The target is a DUF1993 domain-containing protein from Gammaproteobacteria. Its binding site is a mostly helical surface with both hydrophobic and polar side chains, bordered by loops.

Target sequence: MTISLYDVTVPVFIRSLTNLASLLRKAGYQAALKGYPAALLLQSRLYPDMYELSLQVQRAADIARETIELYSGKNSVSFVEEVVSIEQHIAYVNHNISYLLTVAPRQFEGVLEQSFTLPPQHDERYTSLGYALFYALPNFYFHITTAYNILRHNGVEIGKQDYLGLNLYRNQGFQDAGSGI

The starting design is a 75-residue minibinder with three helices: MMTEEEELFEEVVEKALERAKNFLRRYGPFGASDEEIEEMAEELLGDMIEMLFKQAEEAEKYGMSPEEYLREKLA

Predicted starting complex, target first:
């Protein structure tokens, strides 16, 4: 049995982005229920020099898309709407999930033999596997986790099970978020 | 009565929807019902279709028929 680069990227990105969309839906629902604008959540940040929730969400989706564009050689279609409301952020995430769903495993043939020099770090050269392991996936998880933490810090009733996508549709009851698990 | 173009479009829609549903069943949220999977896949379908046809148009510029591209992509 051989695990391909596709197997450890595309499904991971789709699952985690699906979980992110669900977190945003819960955040929007709670904001509406409590009578405050969801924009306050989208503009929140953990610290003054960190990205606000809006950009954390967009960076996560962009990293996933850009990584697979690099590996597959196939580009997505531009998202033409503004990304301002929470609904527009969910649509932006879903747009990028749709792109990932158009990519087939065979479009990754030969990718493990490739190396890349990336524009922001012109002097850094990565194998395709090294880029996934040391840059793309850690960077992606950083933004997903930070988005979760901004929502949790602002009192959205979510826990680690929501972050992991466990029981999203059967029992979405709010777990004790202080468990540390 | 459908034209060949309408038949290809309907085939692409059907296969793209099945691809999204199959992926979500395997890798998507735990415990989702078939109905929930269908709803999720339908939310993704429109953008998938747009992207697939634009990819086919690009492939045609390099000598691959759109029909050949789409069937290979969705196989």
């Amino acid at each position: 049995m051989t695990i391909s680069l596709y197997d450890v990227t595309v499904p991971v990105f789709i699952r985690s982005l699906t979980n992110l969309a669900s977190l945003l839906r819960k955040a929007g629902y709670q904001a509406a229920l409590k009578g405050y604008p969801a924009a306050l959540l989208l503009q929140s940040r953990l610290y003054p020099d960190m990205y606000e929730l809006s950009l954390q969400v967009q960076r996560a989706a962009d990293i996933a898309r850009e990584t697979i564009e690099l590996y597959s050689g196939k580009n997505s279609v531009s998202f033409v709407e503004e990304v301002v409301s929470i609904e527009q952020h969910i649509a932006y995430v879903n747009h990028n999930i749709s792109y990932l769903l158009t990519v087939a495993p065979r479009q990754f043939e030969g990718v493990l033999e490739q190396s890349f020099t990336l524009p922001p770090q012109h002097d850094e050269r990565y194998t395709s596997l090294g880029y996934a392991l040391f840059y793309a996936l850690p960077n992606f998880y950083f933004h997903i986790t930070t988005a979760y933490n901004i929502l949790r810090h602002n009192g959205v009733e979510i826990g680690k099970q929501d972050y992991l996508g466990l029981n999203l549709y059967r029992n979405q009851g709010f777990q004790d978020a202080g468990s540390g698990i | 009565m459908m034209t060949e173009e309408e038949e290809l479009f309907e085939e692409v829609v059907e296969k793209a929807l099945e691809r999204a549903k199959n992926f979500l069943r395997r890798y998507g949220p735990f415990g989702a019902s078939d109905e929930e999977i269908e709803e999720m896949a339908e939310e993704l379908l429109g953008d998938m279709i747009e992207m697939l046809f634009k990819q086919a148009e690009e492939a045609e510029k390099y000598g691959m028929s759109p029909e050949e591209y789409l069937r290979e992509k969705l196989a």

Every structure and effect on binding here is a computed estimate, not a measurement. Each round mutates the best design so far, called the template. Residues belong to the binder unless labelled as the target's.

## Round 1

Is E36→F/L52→K/L74→I a better binder, a worse one, or equivalent?

Result: A far worse binder, by prediction. In the template, E36 rests against target Y169 and L52 against target T102, while L74 has no steady partner. The variant cannot be placed reliably on the target, so the cause stays open.

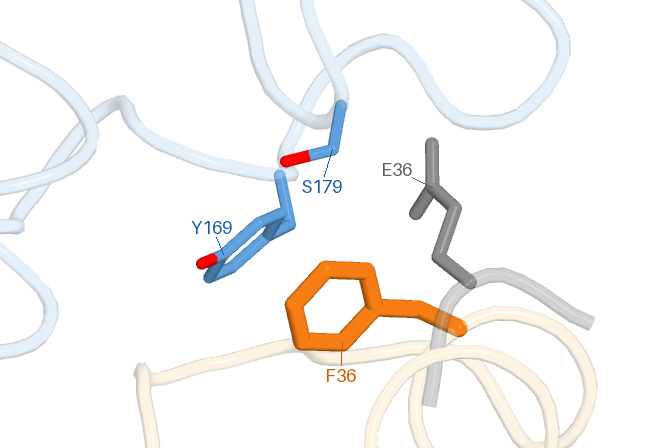
E36→F near target Y169 and S179, with the old side chain gray, the new one orange and target residues blue. In every panel, a dashed line is a polar contact in that particular model; a bond that most other predictions lack is treated as absent in the text.

## Round 2

Is the L44→I/M51→E variant a stronger binder?

Result: No, it is predicted to be much weaker. Both positions lie on helix 2. I44 loses target I97, while E51 gives up target H95 and S98, though it hydrogen-bonds to the backbone of target V77. A charged group may be a poor substitute for methionine's broad nonpolar packing.

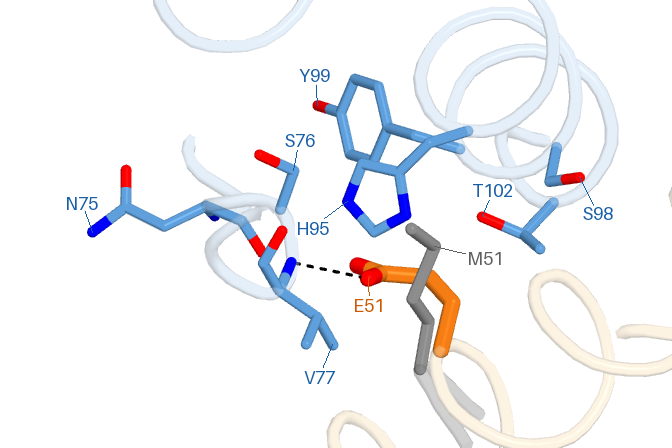
M51→E among target S76, V77, H95, S98, Y99 and T102.

## Round 3

Does R19→I/M48→P/M51→I give better affinity than the template?

Result: No, predicted affinity is far poorer. No dependable bound arrangement emerges. Isoleucine cannot reproduce R19's hydrogen bonds to the backbone of target L101 and V103, and proline probably distorts helix 2 where M48 meets target S98, L101 and T102.

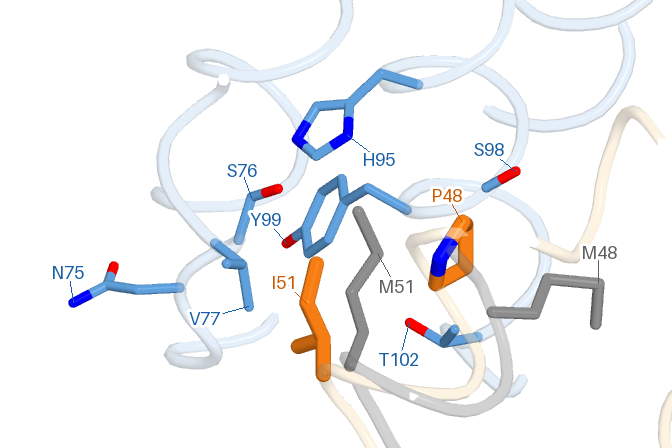
M51→I and M48→P, overlaid on the template's pose, near target V77, H95, S98 and T102.

## Round 4

What's the call on F23→V/L52→Y/L74→G: keep, cut, or indifferent?

Result: Indifferent; modelled binding is about level, so the template stays. F23 on helix 1 covers target V10, P11, I14 and L101, and the smaller valine reaches only the last. Y52 still meets target T102, and G74 has no steady partner. New contacts elsewhere, including a hydrogen bond from R19 to target Y6, may compensate.

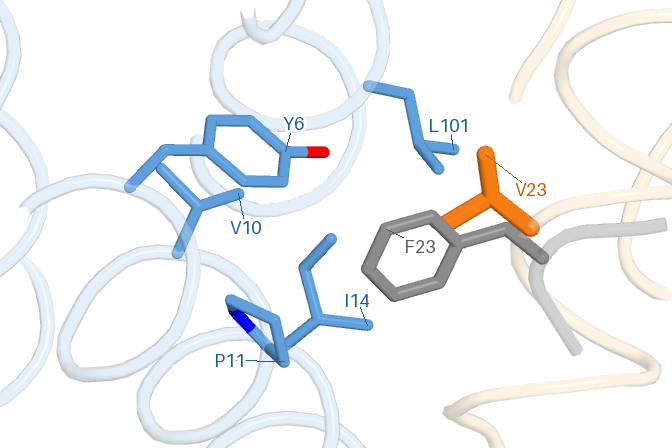
F23→V beside target Y6, V10, P11, I14 and L101.

## Round 5

Does R19→I/F30→I make the binder stickier?

Result: No, it is expected to be much less sticky. I19 touches target L101 but forfeits arginine's hydrogen bonds. In the loop after helix 1, I30 loses phenylalanine's hold on target R15 and L166. Either loss could account for the drop.

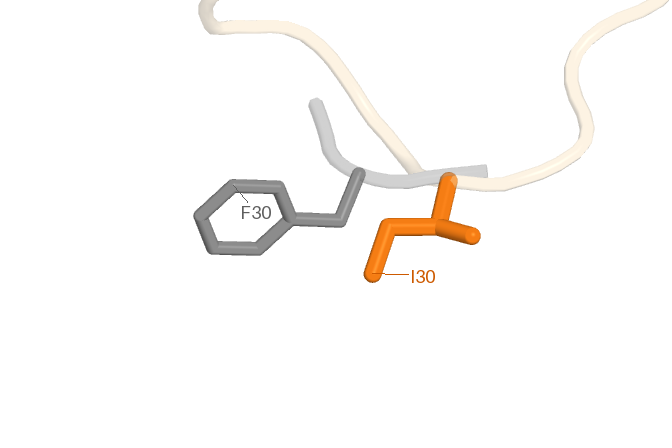
F30→I, with the old binder overlaid on the new pose and no target residue close enough to draw.

## Round 6

Is L44→I/M48→L/M51→E better, worse, or equivalent?

Result: Far worse in predicted binding. The original side chains form a stripe along helix 2, facing the target helix from N94 to T102. The variant finds no convincing placement, which suggests that this stripe is sensitive to shape or charge.

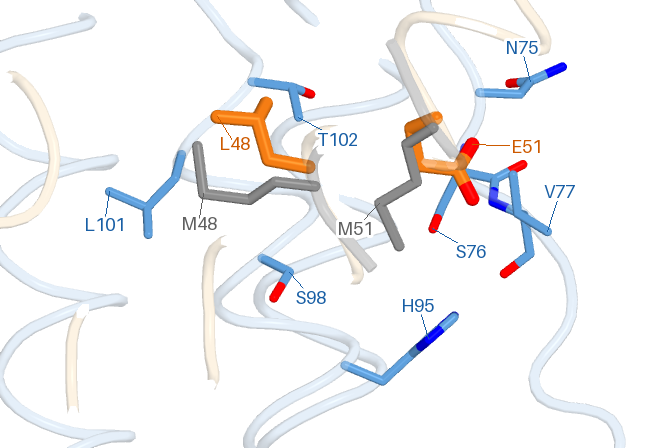
M51→E and M48→L, overlaid on the template's pose, near target V77, S98, L101 and T102.

## Round 7

Does P29→S/Q55→L bind more strongly?

Result: No, computed binding is much weaker. Loop residue P29 lies against target L168 and Y169, whereas serine only grazes the target. On helix 2, L55 cannot make glutamine's hydrogen bond to target T102. Losing proline's rigidity may add to the cost.

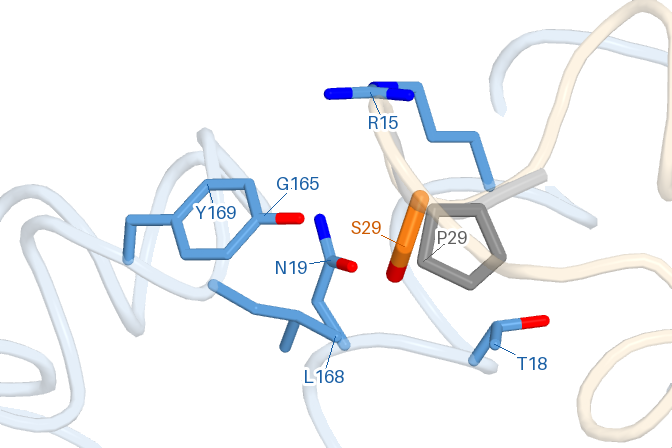
P29→S near target R15, N19, G165, L168 and Y169.

## Round 8

Does M48→L/M51→D improve on the template's affinity?

Result: No, predicted affinity falls sharply. L48 shifts toward target N94 and I97, away from target L101 and T102. D51 hydrogen-bonds to target H95 but abandons methionine's other partners. Aspartate looks too short and polar to fill this space.

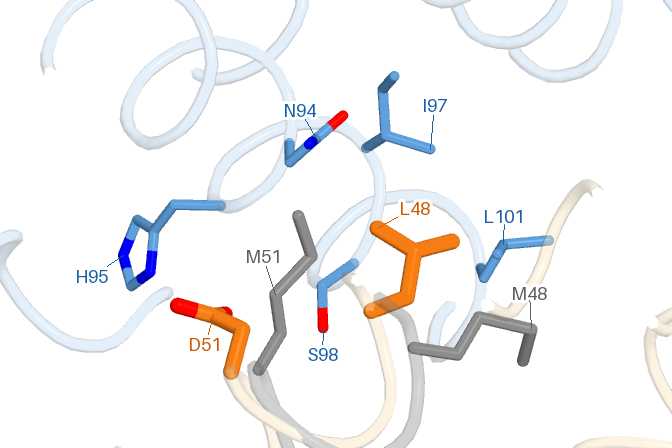
M51→D and M48→L near target N94, H95, I97 and S98, with the old binder overlaid on the new pose.

## Round 9

Keep, cut, or indifferent for F30→S/A32→Y/M48→L?

Result: Keep; predicted binding improves. S30 trades packing against target R15 and L166 for hydrogen bonds to the backbone of target G165 and N167. Y32 leaves target Y169 and brushes target S22 and R170, while L48 retains target S98 and L101. A small polar residue plausibly suits the target loop's available backbone, though its contribution isn't isolated. All three mutations enter the template.

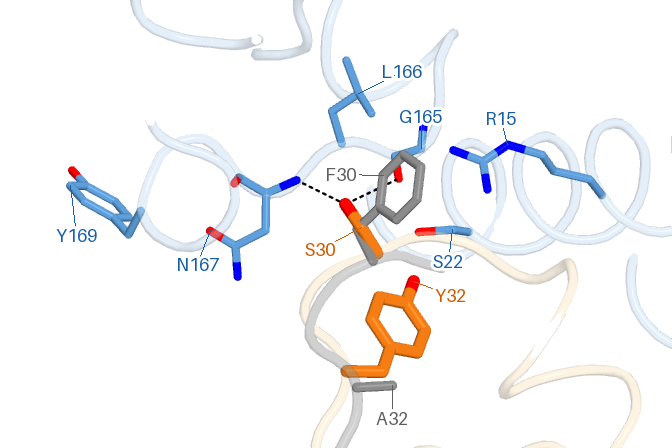
F30→S and A32→Y near target R15, S22, G165, L166, N167 and Y169.

## Round 10

Is the binder stickier with F23→W/G28→Q/M51→N?

Result: No, it is modelled as far less sticky than the new template. Its position on the target is uncertain, so explanations are tentative. Tryptophan may crowd target P11 and I14, glutamine may strain the loop where G28's backbone bonds to target R15, and asparagine offers less nonpolar surface than methionine.

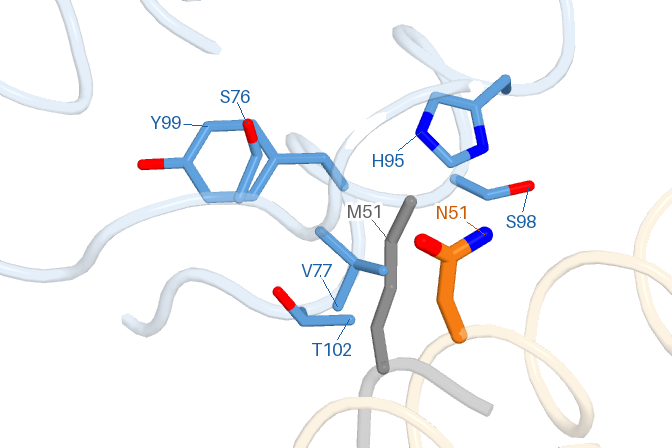
M51→N with target V77, H95, S98, Y99 and T102.

## Round 11

How does L44→V/L52→E/K73→L compare: better, worse, or equivalent?

Result: A far worse binder, according to the prediction. V44 keeps leucine's partners, and E52 still meets target T102, now with a charged side chain. On helix 3, L73 loses lysine's hydrogen bonds to target T102 and Q107. The contacts don't single out a culprit.

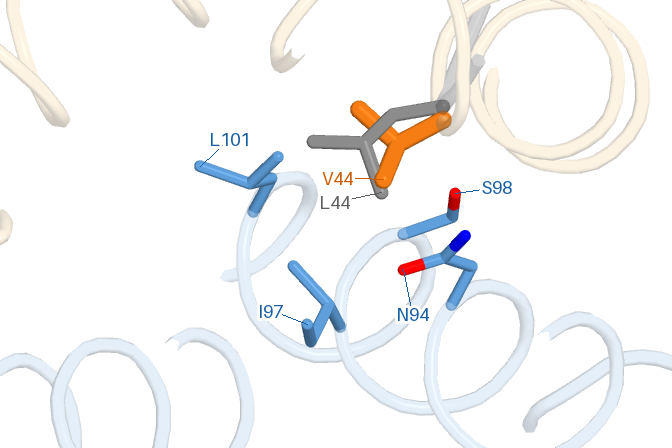
L44→V facing target N94, I97, S98 and L101.

## Round 12

Is D47→N/Y69→E a stronger binder?

Result: No, it is predicted to be weaker. N47 on helix 2 stays against target H95 but loses the hydrogen bond, perhaps because aspartate's carboxylate is the better acceptor. Position 69 on helix 3 only skims target K74, before and after.

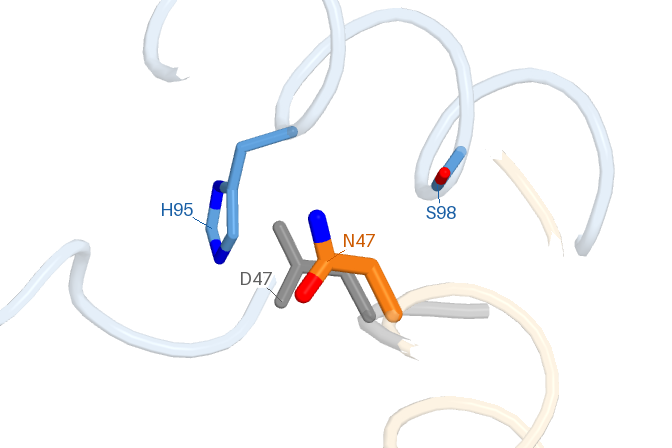
D47→N beside target H95 and S98.

## Round 13

Does A20→V/P29→L raise affinity above the template's?

Result: No, expected affinity is much poorer. A20 on helix 1 lightly touches target L101, and P29 now sits against target T18 and G165. Larger side chains may not fit, but without a trustworthy model of the complex this remains a guess.

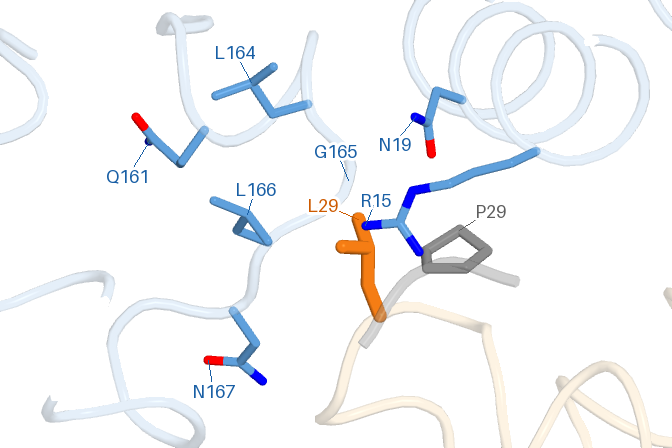
P29→L, overlaid on the template's pose, near target R15, N19, G165 and N167.

## Round 14

What's the verdict on M51→I/K73→I: keep, cut, or indifferent?

Result: Keep; computed binding improves. I51 preserves methionine's contacts with target V77, H95, S98, Y99 and T102, and a stiffer hydrophobic side chain may fill that space at less cost. I73 gives up lysine's hydrogen bonds, but Q55 gains one to the backbone of target N75, and Y69 settles against target K74. Neither mutation can claim sole credit, and both join the template.

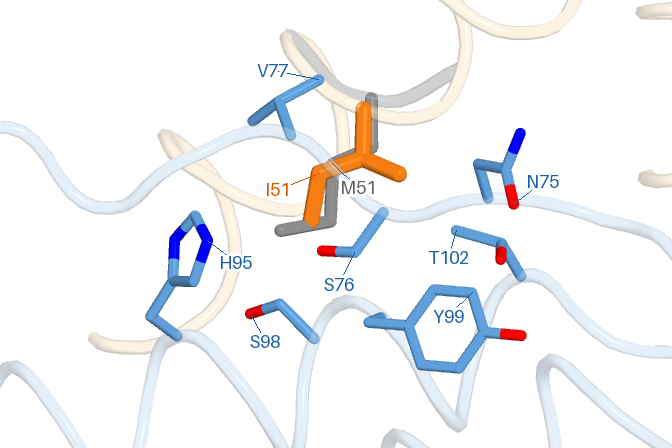
M51→I among target V77, H95, S98, Y99 and T102.

## Round 15

Does L24→Y/E43→R/L44→G make this binder stickier?

Result: No, it is predicted to be much less sticky. E43 forms a salt bridge with target R25, and arginine puts two positive charges together instead. G44 keeps the backbone hydrogen bond to target S98 but has no side chain to cover target N94 and I97. Both changes probably hurt, while Y24 on helix 1 makes only glancing contacts.

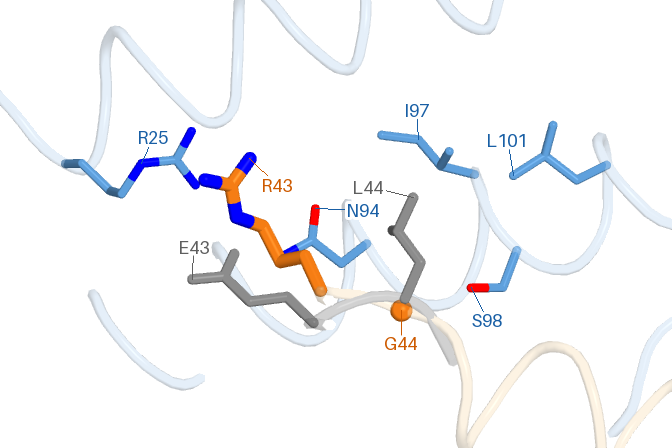
L44→G and E43→R near target R25, N94, I97 and S98.

## Round 16

Is Y32→T/L44→F better, worse, or equivalent?

Result: Far worse, as modelled. The variant has no reliable docked position. Threonine may be too short to replace Y32 against target R170, and phenylalanine may be too bulky for L44's place beside target N94 and I97.

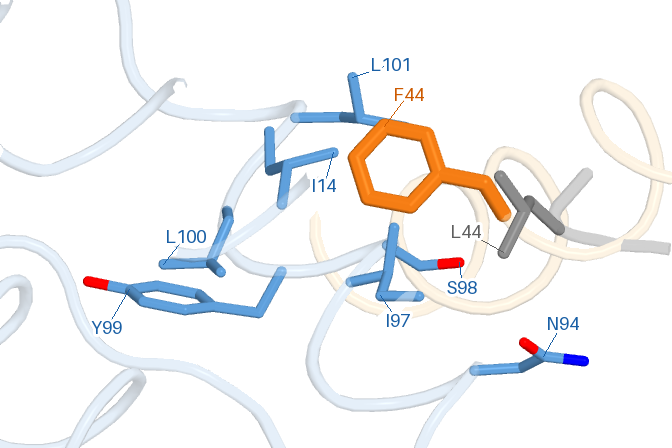
L44→F, overlaid on the template's pose, near target N94, I97, S98 and L101.

## Round 17

Is the K21→M/F53→Y variant a stronger binder?

Result: No, it is expected to bind about as well, and the template stays. Neither position 21 on helix 1 nor position 53 on helix 2 makes steady target contact before or after, which likely explains the flat outcome.

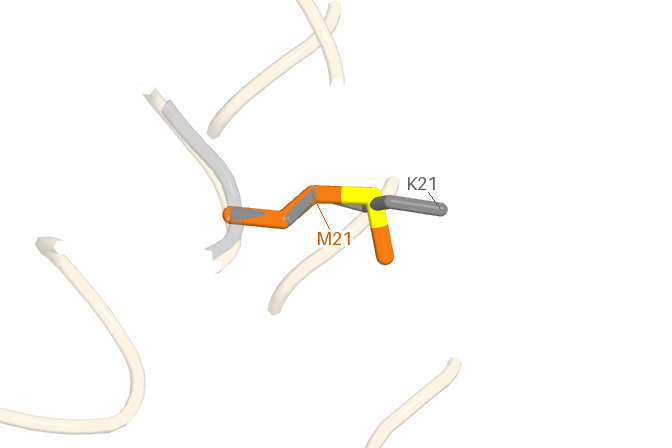
K21→M, with no target residue close enough to draw.

## What this target wants

The best design comes from round 14. It carries F30→S/A32→Y/M48→L/M51→I/K73→I and is predicted to bind better than the start, with a confidently modelled interface.

Final sequence: MMTEEEELFEEVVEKALERAKNFLRRYGPSGYSDEEIEEMAEELLGDLIEILFKQAEEAEKYGMSPEEYLREILA

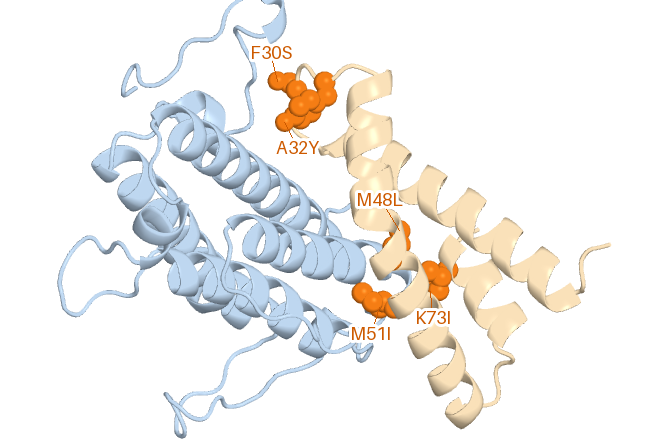
The final complex, with the target pale blue, the binder pale orange and side chains that differ from the start as orange spheres.

The predictions favor a hydrophobic stripe on helix 2, with L44, L48, I51 and L52 lying along the target helix from N94 to T102. Position 51 suits methionine or isoleucine, and every variant that replaces L44 fares far worse. Acidic residues flank the stripe, pairing E43 with target R25, D47 with target H95 and E36 with target R170.

On helix 1, the favored design keeps R19 for hydrogen bonds to the target backbone and F23 for the hydrophobic patch around target I14, although valine is tolerated at 23 in one combination. The following loop does best with proline at 29 and a small hydrogen-bonding serine at 30, alongside Y32.

Because the mutations come in groups, lessons about single positions are inferences. With that caution, the predictions argue against charged or polar residues at 51, charges at 52, a positive charge facing target R25, proline within helix 2, and giving up R19 or P29.